User: The target is a TPR repeat-containing protein from Methanohalobium, possibly a single domain of it. What site does this 63-residue minibinder face?

Target: MSENKNLDELQKKVKSCIQSKEPVTCINQTIRFANENDIDGIDLLELSIQERVNNNYDIAYVYTLASVQFLDNGEKAQAYHNAALIETSTGDENKAEDHYRIALELSPEYIRAHYNYAGLLDKLGRTDEAEKHYKKAKSLEANI

Starting binder: MRRRPRSAAARIFRHLEGEELENAKAFLRWLRREAEKTGDRSELEEAEALFDELYEEYLERRR

Structure prediction before any mutation:
Amino acid sequence: MSENKNLDELQKKVKSCIQSKEPVTCINQTIRFANENDIDGIDLLELSIQERVNNNYDIAYVYTLASVQFLDNGEKAQAYHNAALIETSTGDENKAEDHYRIALELSPEYIRAHYNYAGLLDKLGRTDEAEKHYKKAKSLEANI
Amino acid sequence: MRRRPRSAAARIFRHLEGEELENAKAFLRWLRREAEKTGDRSELEEAEALFDELYEEYLERRR
């Protein structure tokens, strides 16, 4: 189907781009390609998650930040949460905290983001702040 | 209908990839601190057993 061919072509373009260009260039190229070929923001986010799970953090980052342009607020929260996980893996904890905070501003009841942000805070030695998020995550889960 | 949510621990442990594995361990450390404060280790022990089970399943999927 033509959408599958477009996703295959995008994946090749992003792999090539990240080898030779700055991430922001590759993000902008991904946004342009997705606009021209009607690629869904959810498809981009799913590609990002697949790449993150495979430890391809540079590629995953391009997809998740590009996806934001095409997502509603709840879906943007997922993209920023995914970005924070990537940034933690690459050692950019300040950026990760910023993106956790954006995700939780967009979706205050995002259980997984509370839990993962608490994990980052604990890693940084900020245990009182981490406890607040652990308790929030437990409280939200109890209400489901 | 379930009474109390061990389910928070179960949902937290569904994603044991990369940094989320480290975050699961951090959650267990927090539960350990809570158990030391309260003297009740039941939630900690339940969560540890669940983590061990789900981590074994995660390792099998990576093969």

Expert: A mostly helical surface, where target Y115 and Y134 lie among charged residues such as R112, D122, E131, K138 and E141. All structures and binding effects here are computed, and none of these binders has been made or measured. Each candidate is built on and compared with the reference, the best design so far.

User: Binder A8, in helix 1, rests against target E141. Is A8P enhancing, neutral or detrimental for affinity?

Expert: Neutral, by prediction, so the reference stays. Proline also reaches target K138 and A142, while binder A26 loses a backbone hydrogen bond to target Y134. These changes may offset each other.

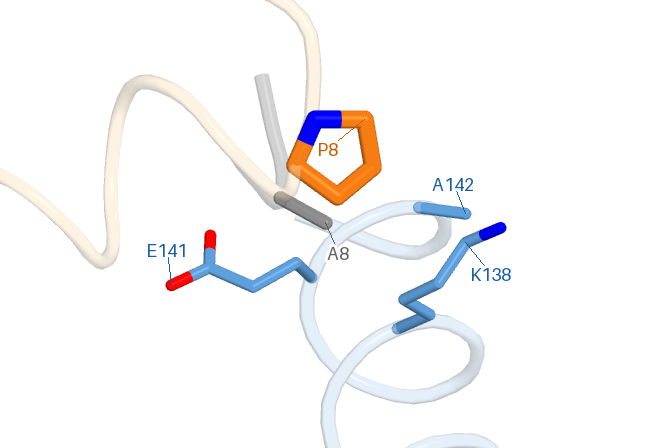
A8P beside target K138, E141 and A142, with the old side chain gray, the new one orange and target residues blue. Throughout, dashed lines are the polar contacts of just the one model drawn; the description keeps to bonds found in a majority of the models.

User: Binder W30, in helix 2, lies against target E131, Y134, K135 and K138. Is binding stronger or weaker with W30T?

Expert: Much weaker in the model. Of those partners, threonine keeps only Y134, and binder R33 and K37 lose their salt bridges. The broad tryptophan ring probably covers a surface that threonine cannot span.

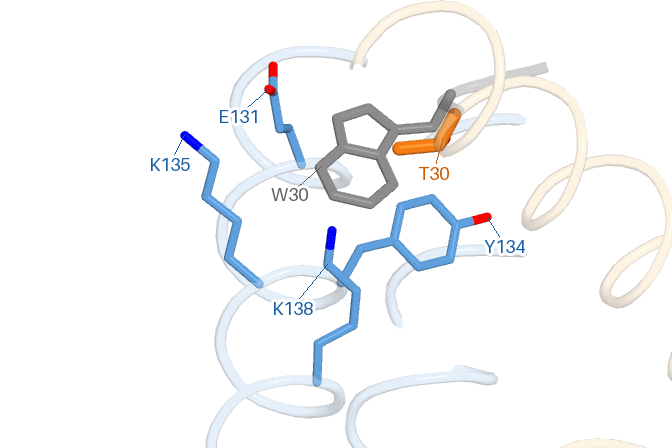
W30T with target E131, Y134, K135 and K138.

User: Binder F13, in helix 1, has no lasting target contact. Would the design bind better or worse after F13I?

Expert: Better, as predicted, and F13I enters the reference. Isoleucine only grazes target Y115, but binder R4 gains a salt bridge to target E141, binder R11 hydrogen-bonds to that residue's backbone, and binder I12 meets target A137. The benefit may come indirectly, from how helix 1 settles.

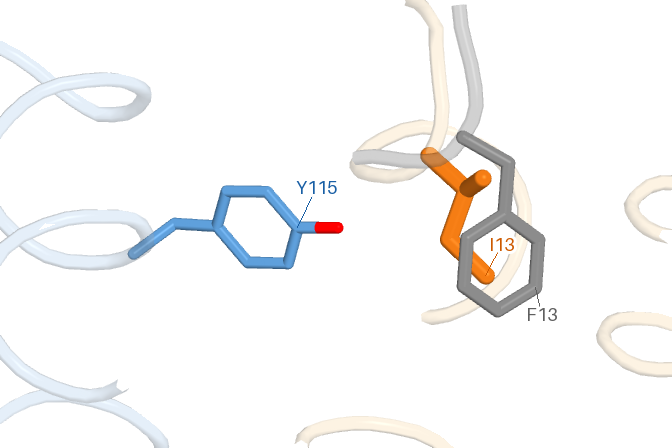
F13I with target Y115.

User: Binder H15, in helix 1, touches target R112. In helix 2, R29 pairs with target D122, and E34 sits near the like charge of target E131. How would you classify H15V+R29P+E34R?

Expert: Strongly detrimental to predicted affinity. Valine keeps the contact, proline loses the salt bridge, and arginine meets another like charge, target K138. Proline may also distort helix 2, though no edit can be blamed alone.

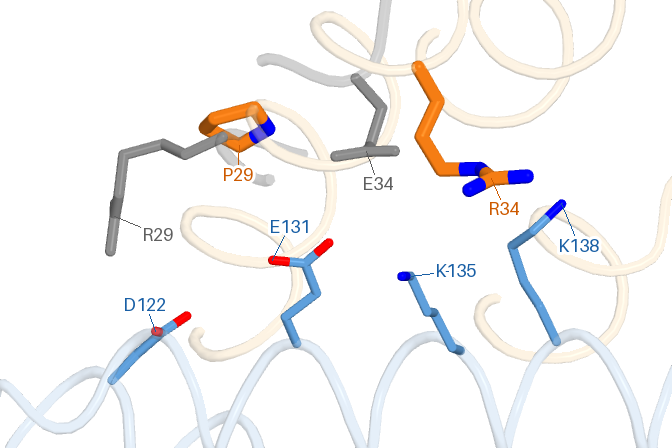
E34R and R29P with target D122, E131, K135 and K138.

User: Binder A8 touches target E141 and A142, and its helix neighbor I12 touches target Y115, A137, K138 and E141. Binder E19, in helix 2, meets target T88 and S89 and pairs with K123. Stronger or weaker with A8G+I12V+E19R?

Expert: Far weaker, the model suggests. Glycine makes only glancing contacts, valine loses target K138, and arginine puts a positive charge beside target K123. Thinner packing and repulsion could both contribute.

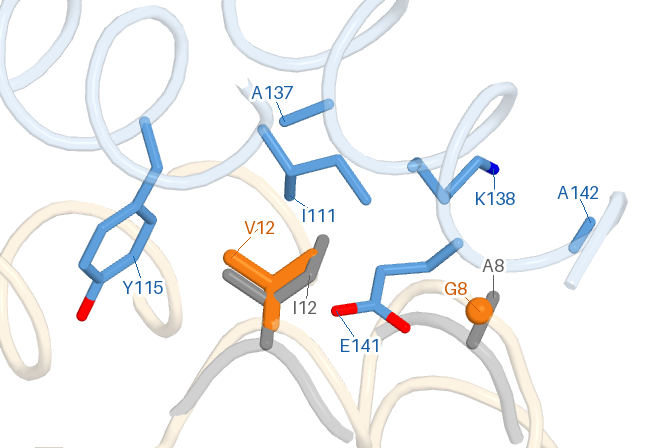
I12V and A8G with target I111, Y115, A137, K138, E141 and A142.

User: Binder A26, in helix 2, just brushes target D122 and Y134. Better or worse after A26S?

Expert: Neither; expected binding is similar, so alanine stays. Serine hydrogen-bonds to both residues, while other contacts come and go. The new bonds may only repay the cost of taking polar groups out of water.

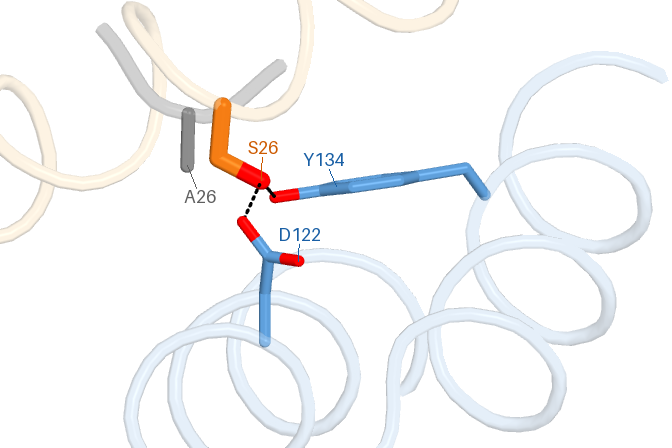
A26S with target D122 and Y134.

User: Binder E20, in helix 2, touches target L85, hydrogen-bonds to N116 and forms a salt bridge with R112. Is E20V enhancing, neutral or detrimental?

Expert: Detrimental, with a large computed loss. Valine retains just a faint contact with target L85. It offers neither charge nor side-chain hydrogen bonding, which this polar patch apparently needs.

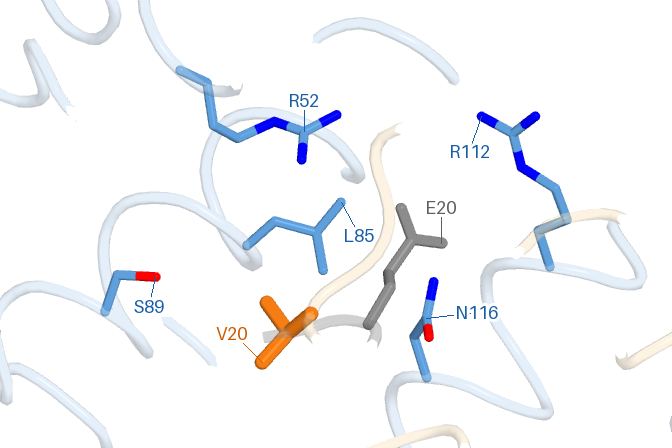
E20V with target R52, L85, S89, R112 and N116.

User: Binder E43, in helix 3, forms a salt bridge with target K138. Which word fits E43Q, stronger or weaker?

Expert: Neither; modelled binding is about equal, and the reference holds. Glutamine still lies against target K138, suggesting that this charge pair adds little.

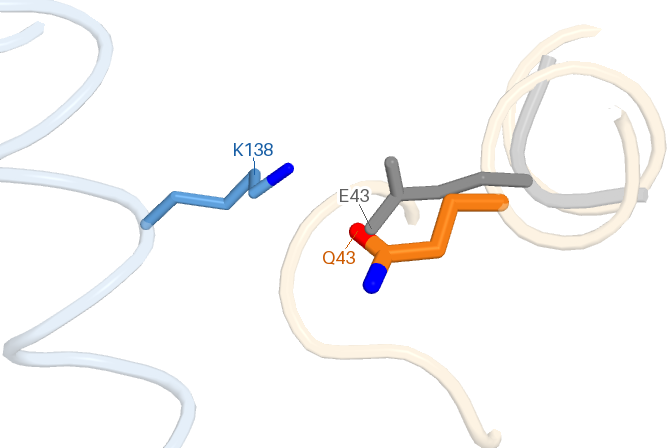
E43Q with target K138.

User: In the binder's loops, R4 pairs with target E141 and E17 touches target V53. Binder I12 still sits among target Y115, A137, K138 and E141. Would R4L+I12R+E17M bind better or worse?

Expert: Much worse, by prediction. Leucine and methionine find no stable partners, and the binder shifts. Arginine keeps target Y115 and pairs with E141, but loses A137 and K138. It may fit that spot poorly, although the loop edits could matter too.

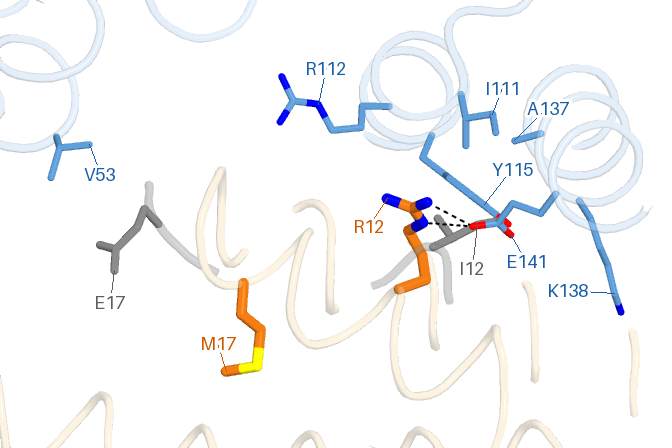
I12R and E17M with target V53, I111, R112, Y115, A137, K138 and E141.

User: Binder F27, in helix 2, leans on target Y115 and Y134. Binder A8 still meets target E141 and A142, and binder R29 pairs with target D122. What is the effect of A8H+F27I+R29K on affinity?

Expert: Heavily detrimental in the model. Histidine adds a hydrogen bond to target E141 and isoleucine keeps both tyrosines, but lysine loses the salt bridge. The helix 1 region also gives up the contacts gained with F13I. Those losses may explain the result, without singling out an edit.

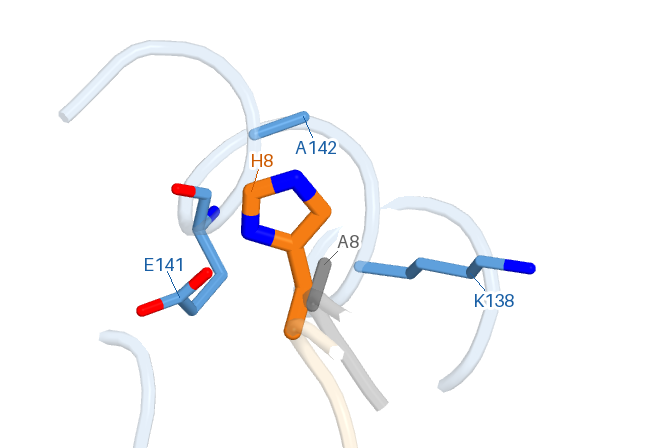
A8H with target K138, E141 and A142.

User: F27G removes the binder ring that lies against target Y115 and Y134. Stronger or weaker?

Expert: Stronger, as computed, so F27G joins F13I in the reference. Glycine makes a backbone hydrogen bond to target Y134. Binder I12 gains target I111, binder L16 gains target Y115, and binder E19 gains target R52. Glycine usually costs helix stability, but removing the ring may let the binder sit closer.

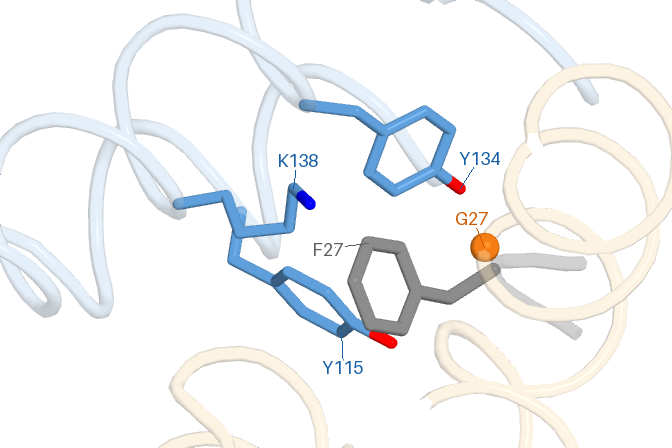
F27G with target Y115, Y134 and K138.

User: Binder S7, in a loop, has no persistent target partner. Better or worse after S7T?

Expert: Far worse, according to the prediction. Threonine has no partner either, yet binder I12 loses target I111, binder L16 loses target Y115, and binder E20 loses a salt bridge to target R52. Direct contacts don't explain this; serine may help cap the start of helix 1.

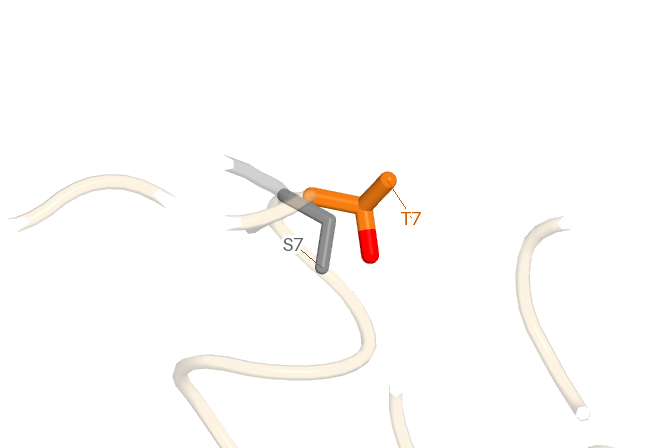
S7T, with no target residue near enough to draw.

User: Binder A26 now nestles against target D122 and Y134. Is A26R enhancing, neutral or detrimental?

Expert: Sharply detrimental to modelled affinity. Arginine meets target G119 and K123 instead of pairing with D122, and the binder moves, losing some helix 1 contacts. The side chain is probably too large for this spot.

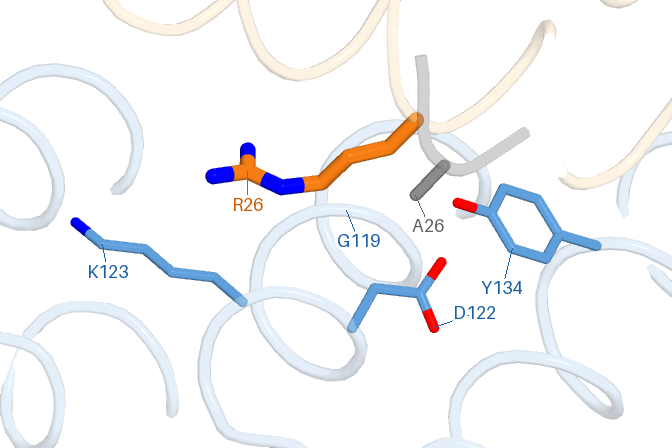
A26R with target G119, D122, K123 and Y134.

User: Binder A8 now contacts target K138, E141 and A142, binder H15 skims target R112, and binder A26 meets target D122 and Y134. Is binding stronger or weaker with A8P+H15Q+A26G?

Expert: Predicted to be stronger, and all three edits carry forward. Proline rests on target E141 and A142, glutamine brushes target R112 and E141, and glycine lightly touches alanine's former partners. Binder E17 gains a salt bridge to target R112, which may help. A8P alone is neutral on the starting design, and the credit here cannot be divided.

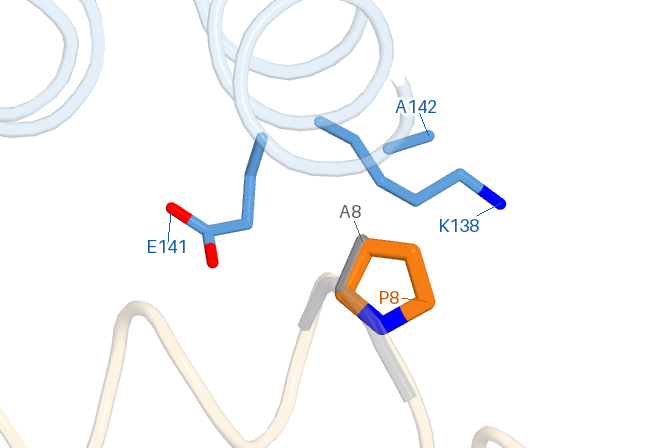
A8P with target K138, E141 and A142.

User: Binder L50, in helix 3, makes no regular target contact. Would L50I bind better or worse?

Expert: Neither; the prediction is similar, and leucine stays. Isoleucine also remains off the interface, though binder P8 picks up target K138. A conservative swap here probably disturbs little.

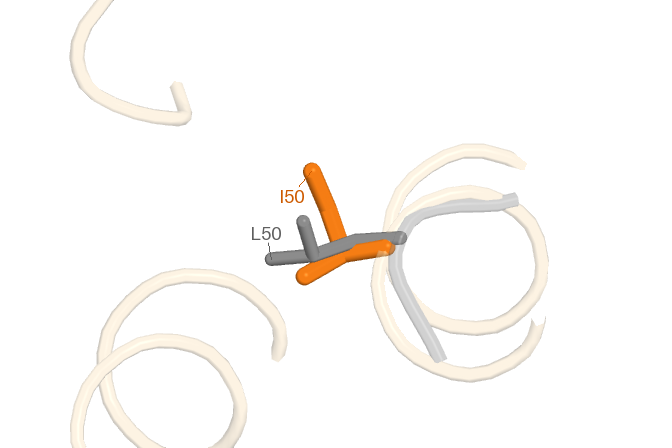
L50I, with no target residue near enough to draw.

User: Binder L16, in a loop, touches target Y115. R33 in helix 2 pairs with target E131, and R62 in helix 3 hydrogen-bonds to target N55. How would you classify L16R+R33F+R62H?

Expert: Severely detrimental to expected affinity. The model cannot place this candidate reliably, so its contacts are unknown. Adding charge at a hydrophobic contact and removing a salt-bridge partner are plausible causes, but neither is isolated.

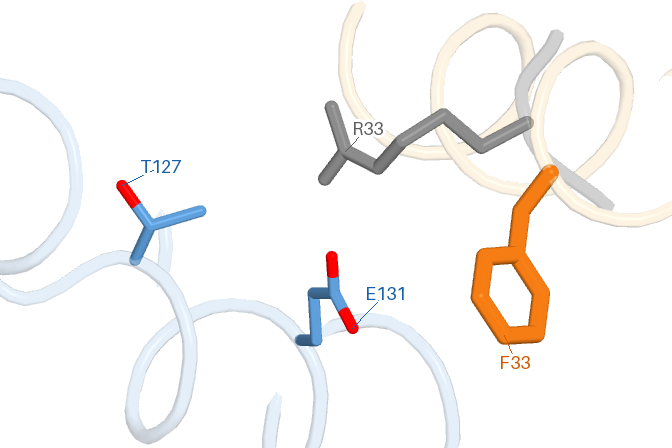
R33F with target T127 and E131, with the candidate laid onto the reference's pose.

User: Which design is best overall?

Expert: The one carrying A8P+F13I+H15Q+A26G+F27G. It is predicted to bind far better than the start, with a confidently modelled interface.

Final binder: MRRRPRSPAARIIRQLEGEELENAKGGLRWLRREAEKTGDRSELEEAEALFDELYEEYLERRR

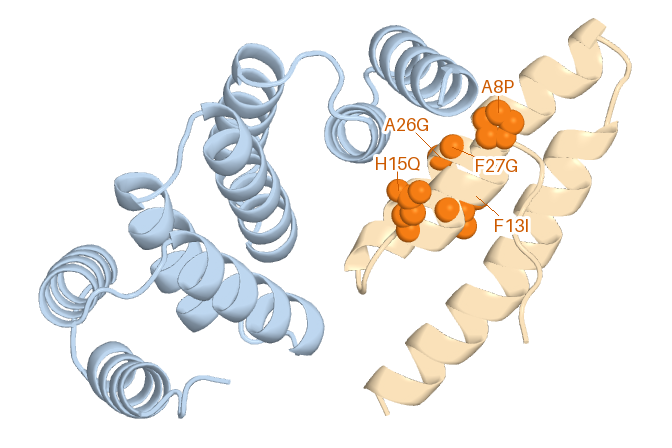
The whole final complex, with the target pale blue, the binder pale orange and side chains that differ from the start as orange spheres.

User: What does this target want from a binder?

Expert: Most clearly, the predictions favor a broad aromatic at binder position 30, spanning target E131, Y134, K135 and K138, and glutamate at 20, facing target R52, R112 and N116. They also favor little bulk opposite target Y134, with glycine at binder position 27 and a small residue at 26. Binder I13 and S7 seem to help indirectly.

With less certainty, since they change only in groups, the predictions favor hydrophobic binder I12 and L16 against target Y115, and binder R29 and R33 opposite target D122 and E131. Binder R11 and N23 bond to target E141 and N116 respectively, but no candidate probes them. The charge of binder E43 appears dispensable.

On the binder, the predictions argue against shrinking W30, replacing E20 with a hydrophobic residue, putting arginine at 26, or assuming that an edit outside the interface is harmless.